Recognition of the putative esterase HI_1161 by a minibinder

The target, the bacterial putative esterase HI_1161, has the sequence MLWKKTFTLENLNQLCSNSAVSHLGIEISAFGEDWIEATMPVDHRTMQPFGVLHGGVSVALAETIGSLAGSLCLEEGKTVVGLDINANHLRPVRSGKVTARATPINLGRNIQVWQIDIRTEENKLCCVSRLTLSVINL

The starting binder, of 79 residues, has the sequence QRRKEILAYFPNGKKGSIIAIYLDENGKVLEESAREAVRKLKAAGVSSAKVREFVEQADGLSDETRRAYLRVADELDRQ

Predicted structure:
Amino acid sequence: MLWKKTFTLENLNQLCSNSAVSHLGIEISAFGEDWIEATMPVDHRTMQPFGVLHGGVSVALAETIGSLAGSLCLEEGKTVVGLDINANHLRPVRSGKVTARATPINLGRNIQVWQIDIRTEENKLCCVSRLTLSVINL
Amino acid sequence: QRRKEILAYFPNGKKGSIIAIYLDENGKVLEESAREAVRKLKAAGVSSAKVREFVEQADGLSDETRRAYLRVADELDRQ
Repeated sequence: MLWKKTFTLENLNQLCSNSAVSHLGIEISAFGEDWIEATMPVDHRTMQPFGVLHGGVSVALAETIGSLAGSLCLEEGKTVVGLDINANHLRPVRSGKVTARATPINLGRNIQVWQIDIRTEENKLCCVSRLTLSVINL
Repeated sequence: QRRKEILAYFPNGKKGSIIAIYLDENGKVLEESAREAVRKLKAAGVSSAKVREFVEQADGLSDETRRAYLRVADELDRQ
């Protein structure tokens, strides 16, 4: 099994409270055995000035869910920090919400690599991202 | 019939289980979901002690969630 920590969606969203994550309306929304998802609204909190979902905010969503996924794969007493993230923005989004799904590419002892795909409510891919994380002890 | 789904993951070494508990509109645990949760926890080898420890230690759990998993832990102890 991928996950090594006990968690619920309530627990995870509480961890995100009073932060940039909650300020952007990001919510941890679902998980399975080898994936975890978060949603983010497309509205005044997340749009760039001309009414399209801000590409940089899409990256904040990707980093959020990918880093959370990376931490949940580690025993208590360990977590991750971001080393690098890239993204390709494939489709403008003007309303509704988007869903980011994190899946593992490689889970090494010291370095993890995650794929994050962000999709519209119509299930259209609007951003693809790769996140590299470093494992650290707490 | 169902009002709310409470979803959690409980690890056990290389095993683990995704546990769903369903509540009715009054916040009461649906009995069939409690029985299914117990069966999955047993199959994964997750003890009632681990469930109780989670309820005690986790931040952000609602009272409904705490009661739901304690109800499941009680059922685990009876079986």

The site comprises the target's N-terminal loop from M1 to T8, the helix that follows, and a strand and loop from A30 to E33. The binder lays its first strand along the N-terminal loop, with its Y9 pairing backbone to backbone with target F7. Binder L7, Y9 and I18 gather around target F31, while binder D59, S62 and T65 hydrogen-bond to the target helix at E10 and N11. All structures and binding changes described here are computed, and none is measured. Each trial edits the current lead, initially the starting binder, and is compared with it.

The F10H/F54Y substitutions greatly reduce predicted affinity for the target. In the lead, F10 on the binder's first strand and F54 on its second helix both rest against target T6, with F54 also covering F7 and T8. The variant has no reliable pose. Both edits add polar atoms that may be costly to bury, but their effects cannot be separated here.

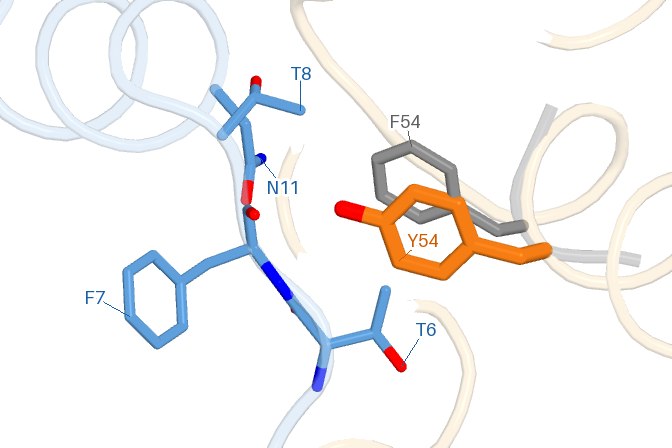
F54Y overlaid on the lead's pose near target T6, F7, T8 and N11, with the old side chain gray, the new one orange and target residues blue. Only one of the repeated predictions is pictured each time, with dashes for its possible hydrogen bonds; the discussion ignores those that don't recur across predictions.

The expectation is that L7W/F10T weakens binding severely. Binder L7 lies against target F31 and F10 against target T6, and the model cannot place the variant with confidence. Tryptophan needs much more room than leucine, while threonine offers much less surface than phenylalanine. Either could disturb the strand's fit.

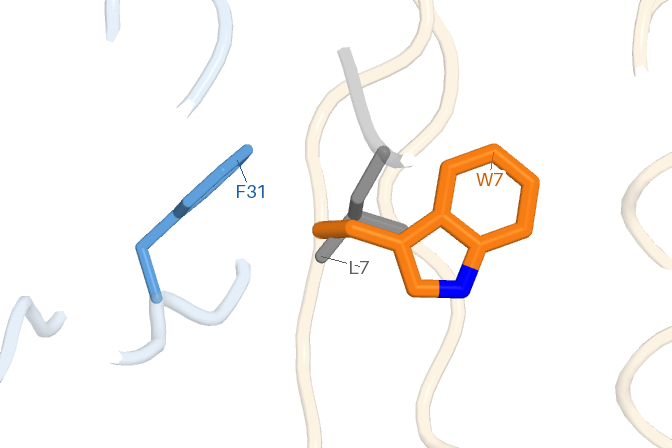
L7W beside target F31.

Put simply, A8I/F10I is predicted to make this binder stick to the target far less tightly. Binder A8 only grazes target F7, T8 and F31, and no dependable pose remains after the edits. Isoleucine generally suits a strand, so the difficulty may be shape: added bulk at position 8, or the missing flat ring at 10.

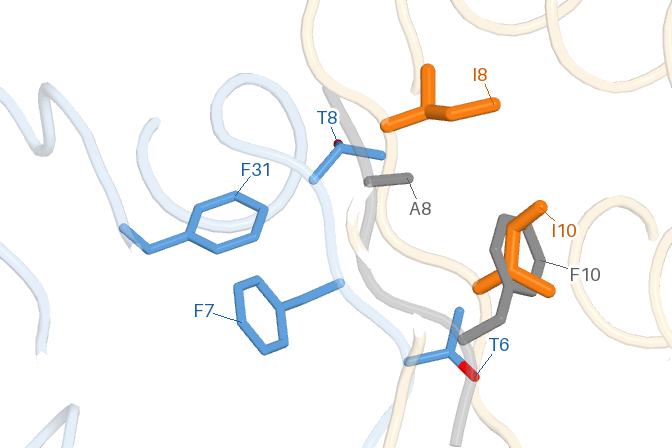
A8I/F10I overlaid on the lead's pose near target T6, F7, T8 and F31.

For the A8V/G16A variant, the computed affinity declines sharply. G16, on the binder's second strand, merely brushes target M1. Both edits enlarge very small residues, and the pose becomes uncertain. Slight contact with the target may not mean spare room, since such residues can be tightly enclosed by the binder's own fold.

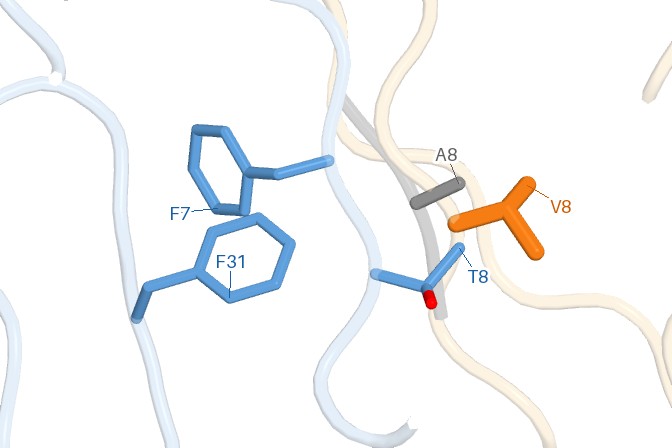
A8V overlaid on the lead's pose near target F7, T8 and F31.

In this binder, F10L reduces predicted binding. The ring that lay on target T6 gives way to a branched aliphatic group, and the model no longer settles on a pose. Because this edit stands alone, it suggests that hydrophobicity is insufficient at position 10 and that the shape of phenylalanine matters.

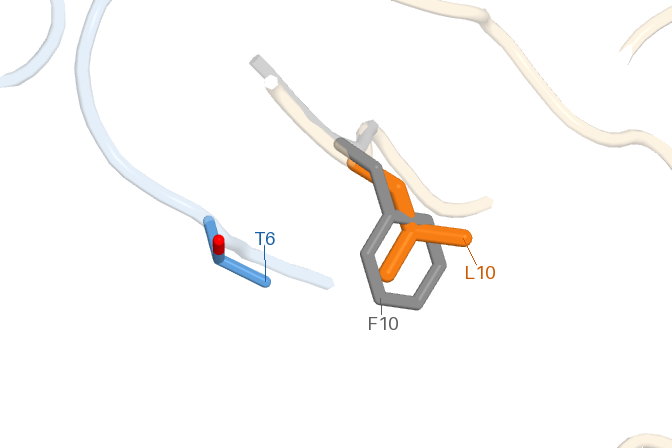
F10L beside target T6.

Carrying L7H, the binder is essentially unchanged in modelled binding relative to the current lead. Histidine keeps the contact with target F31, and adds packing and a backbone hydrogen bond with target L9. Elsewhere, binder L61 meets target N11 and binder Y69 meets target T8. These additions bring no net gain and the edit is not kept, but position 7 evidently accepts a modest polar ring.

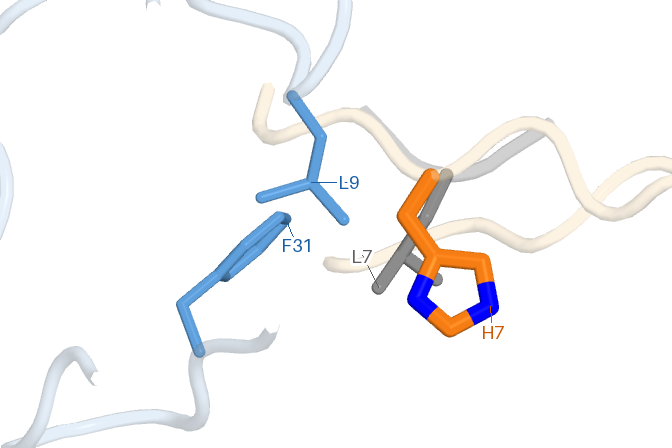
L7H beside target L9 and F31.

The A8I/T65K substitutions lower predicted affinity by a wide margin. T65, on the binder's third helix, hydrogen-bonds to target E10 in the lead. Lysine might seem a natural partner for glutamate, yet the variant finds no convincing pose. A long side chain may fit poorly where a short hydroxyl serves, although A8I could account for the loss by itself.

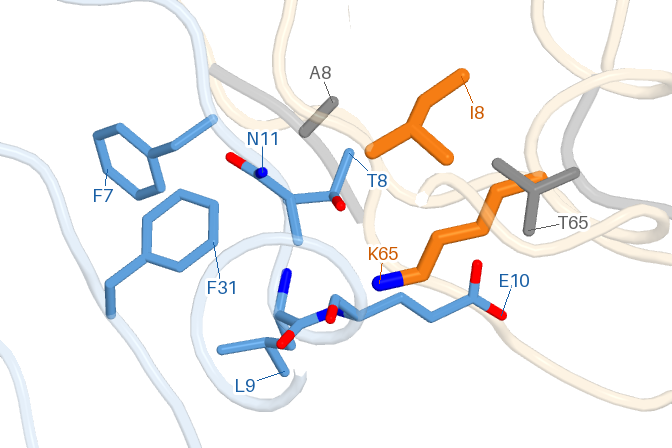
A8I/T65K overlaid on the lead's pose near target F7, T8, E10 and F31.

The model's forecast is that G16T weakens binding. The glycine has only a glancing contact with target M1, which does little to explain why the threonine variant cannot be confidently placed. Glycine may be needed for its small size or backbone freedom, a reading that also fits the A8V/G16A result.

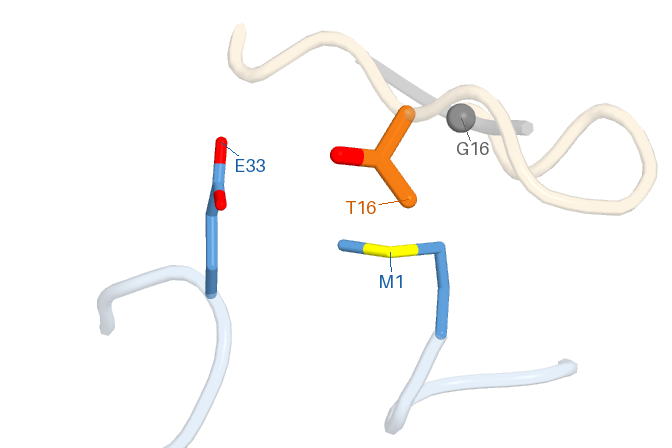
G16T near target M1 and E33.

In plain terms, K15R should leave this binder sticking to the target about as before, according to the prediction. On the binder's second strand, lysine and arginine alike just reach target M1. Exchanging one long cation for another changes little at this peripheral position, and the lead stays as it is.

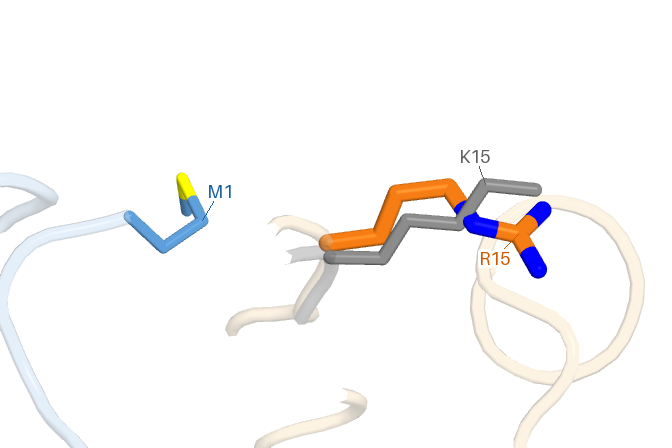
K15R near target M1.

For the L7F/G16R variant, the predicted affinity falls steeply. The lead's contact between binder L7 and target F31 cannot be followed into the variant, whose pose is unresolved. Since position 7 has accepted a ring and G16T alone is unfavorable, the arginine replacing glycine is the likelier cause.

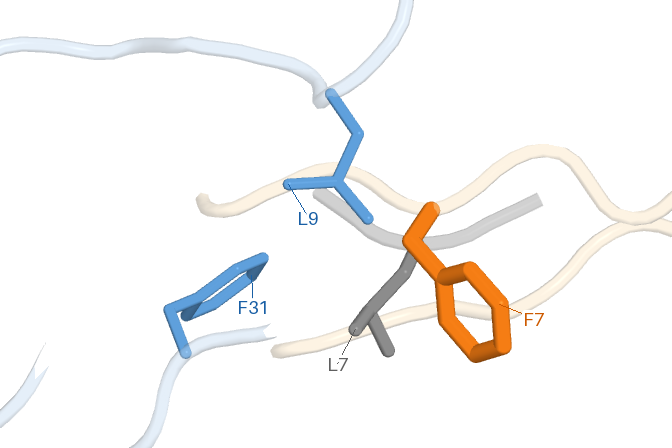
L7F beside target L9 and F31.

In this binder, S17A boosts predicted binding. Neither serine nor alanine at this second-strand position makes steady contact with the target. The visible change is at binder L7, which gains packing and a backbone hydrogen bond with target L9. L7H gains these too without benefit, so they are an incomplete explanation, and removing the hydroxyl may instead help the binder's own packing. The S17A variant becomes the current lead.

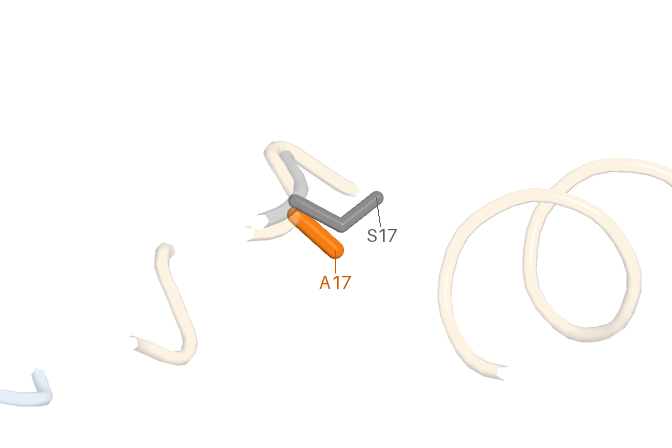
S17A, with no target residue close enough to be drawn.

Carrying F10H, the binder is heavily impaired in modelled binding relative to the current lead. It adopts a different pose, in which the histidine has no lasting contact to replace that of phenylalanine with target T6. This edit alone could therefore explain the F10H/F54Y result. Together with F10L, it suggests that position 10 needs a side chain that is both aromatic and nonpolar.

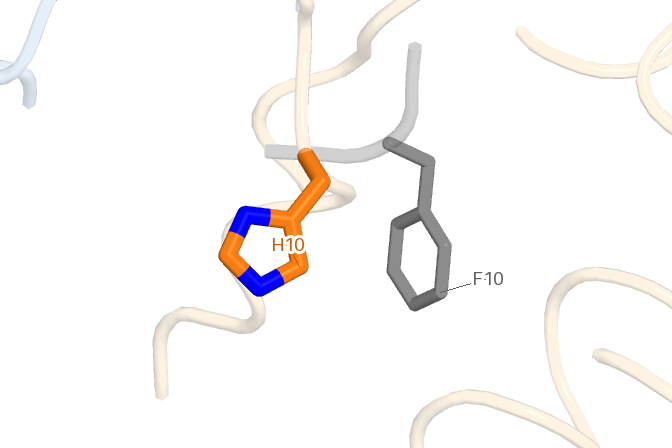
F10H with the old binder laid onto the variant's pose, and no target residue close enough to be drawn.

The A8D/P11E substitutions strongly reduce computed affinity. In the current lead, binder A8 rests on target T8, and binder P11 fits against target K4, K5 and T6. The variant yields no trustworthy pose. The nearby lysines might seem to invite acidic partners, but burying a carboxylate at position 8 or losing the rigid proline ring could outweigh any attraction.

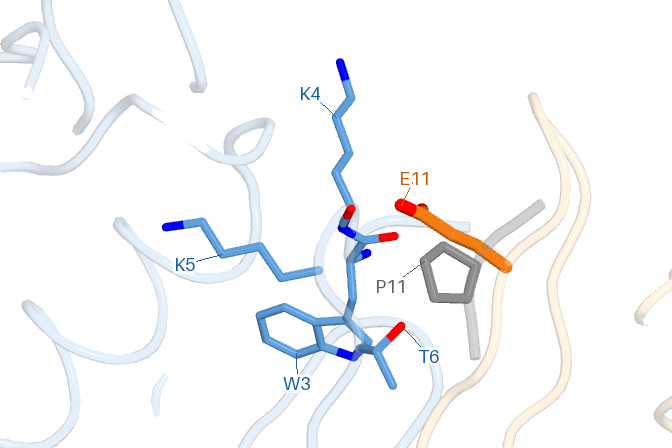
P11E overlaid on the lead's pose near target W3, K4, K5 and T6.

The expectation is that L7F/Y9F leaves binding about unchanged. Binder F7 retains the contacts with target L9 and F31 but loses A30. Binder F9 gives up the tyrosine's hydrogen bond to the backbone of target W3, while keeping its packing on W3, F7 and F31 and its backbone pairing with F7. It also meets target M1, as does binder I18. The ring at position 9 thus seems more important than its hydroxyl. The edits are not retained.

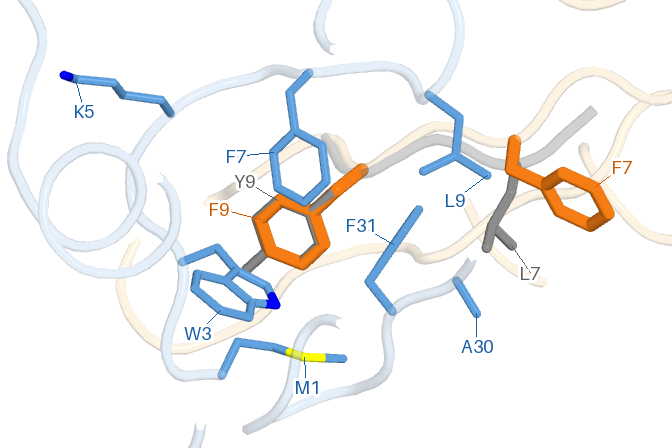
L7F/Y9F among target M1, W3, F7, L9 and F31.

Put simply, K15A/D59N is predicted to loosen the binder's hold on the target considerably. Binder K15 scarcely reaches target M1, and D59, in a binder loop, hydrogen-bonds through its backbone to target N11. No secure pose emerges. Neither side chain has an obvious interface role, so the contacts leave this loss unexplained, though both edits remove a charge.

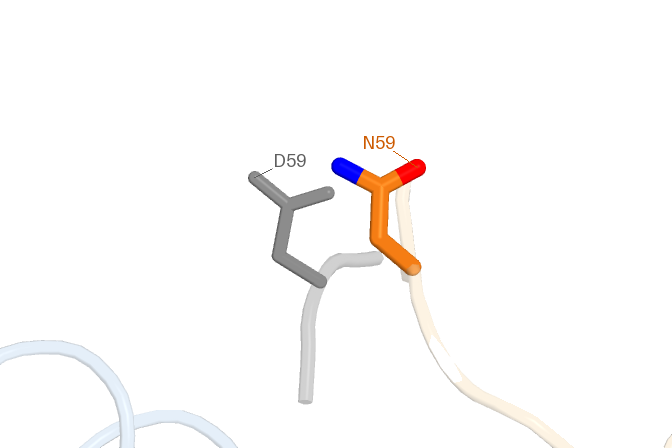
D59N overlaid on the lead's pose, with no target residue close enough to be drawn.

For the V46I/T65S variant, the predicted affinity improves greatly. Position 46, in a binder loop, has no steady target contact before or after. Serine at 65 preserves the hydrogen bond to target E10 while shedding the threonine's packing against it. Losing the methyl may ease the approach to the glutamate, or isoleucine may fill the binder's interior better, and neither edit is tested alone. Both join S17A in the current lead.

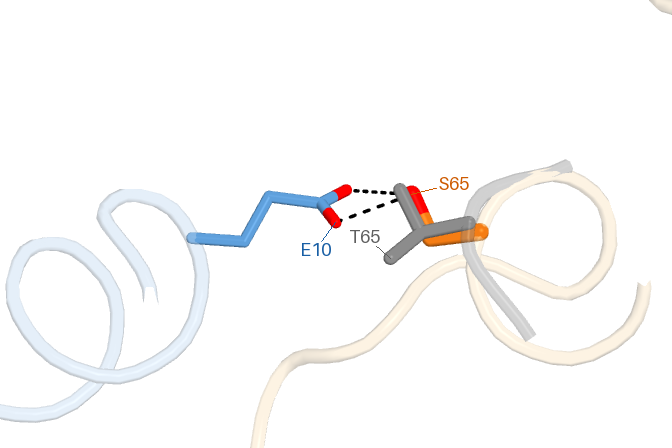
T65S beside target E10.

In this binder, D59G/Y69L strengthens modelled binding. D59 by now only skims target N11 and Q14, whereas glycine restores the backbone hydrogen bond to N11. On the binder's third helix, Y69 packs against target T8 and leucine does not, but binder L61 takes up contact with T8 and binder F54 gains contact with target F7. A more flexible loop and a smaller neighbor may together let this region settle against the target. Both edits are carried forward.

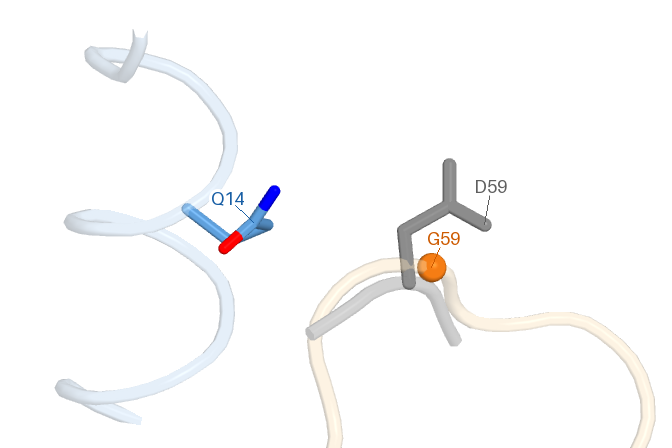
D59G near target Q14.

Carrying K14Y/I18F, the binder is much weaker in predicted binding than the current lead. In a binder loop, Y14 forms a backbone hydrogen bond with target M1, which the lysine hardly reached. F18 keeps the isoleucine's contacts with target F31, G32 and E33 and extends to M1 and W3. However, binder Y9 loses target F31, and binder L61 loses target T8. The added bulk may displace central packing in exchange for contacts at the flexible terminus, though the responsible edit is not isolated.

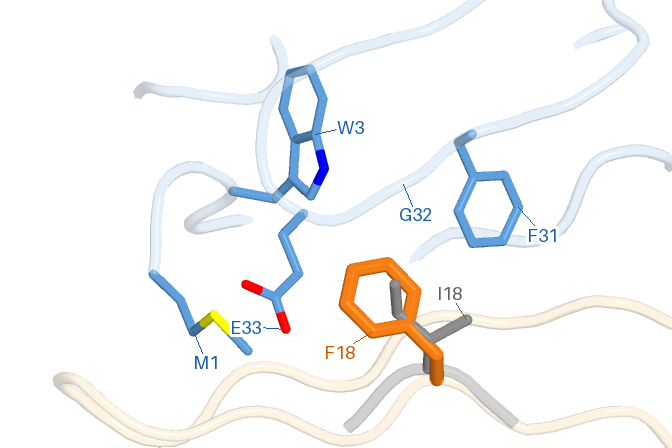
I18F among target M1, W3, F31, G32 and E33.

The best design overall carries S17A/V46I/D59G/T65S/Y69L. It has a confidently modelled interface and is predicted to bind far better than the starting binder. Its sequence is QRRKEILAYFPNGKKGAIIAIYLDENGKVLEESAREAVRKLKAAGISSAKVREFVEQAGGLSDESRRALLRVADELDRQ

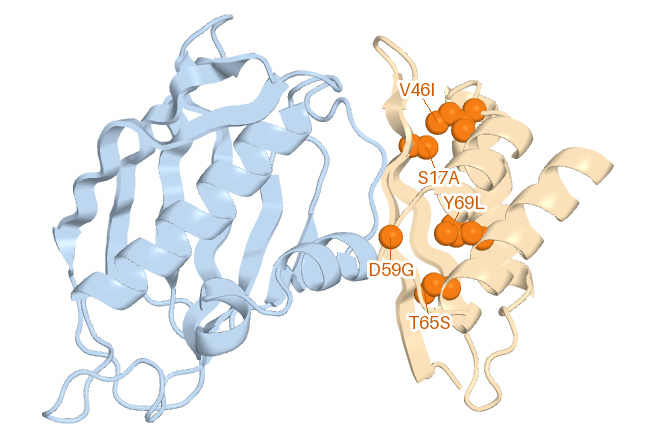
The final complex, with the target pale blue, the binder pale orange and the side chains that differ from the start as orange spheres.

The predictions favor a binder strand that pairs with the target backbone, through binder L7 with target L9 and binder Y9 with target F7. Position 9 is served by an aromatic ring against target W3, F7 and F31, apparently with or without a hydroxyl, while position 7 accepts leucine, histidine or phenylalanine. Position 10 is stricter, favoring phenylalanine on target T6 over every replacement tried. Binder P11, I18 and F54 complete the nonpolar surface and are best kept, though each is changed only alongside another edit.

At the target helix, the predictions favor short hydroxyl side chains at binder 62 and 65 for E10, which also forms a salt bridge with binder K4 in the final model. They favor a backbone hydrogen bond from binder 59 to N11, with binder L61 packed on target T8. Away from the interface, alanine at 17 helps, and isoleucine at 46 and leucine at 69 belong to favorable pairs. The changes to avoid are replacing binder F10 or G16 and, on the weaker evidence of paired edits, adding bulk or charge at binder A8 or enlarging K14 and I18 together.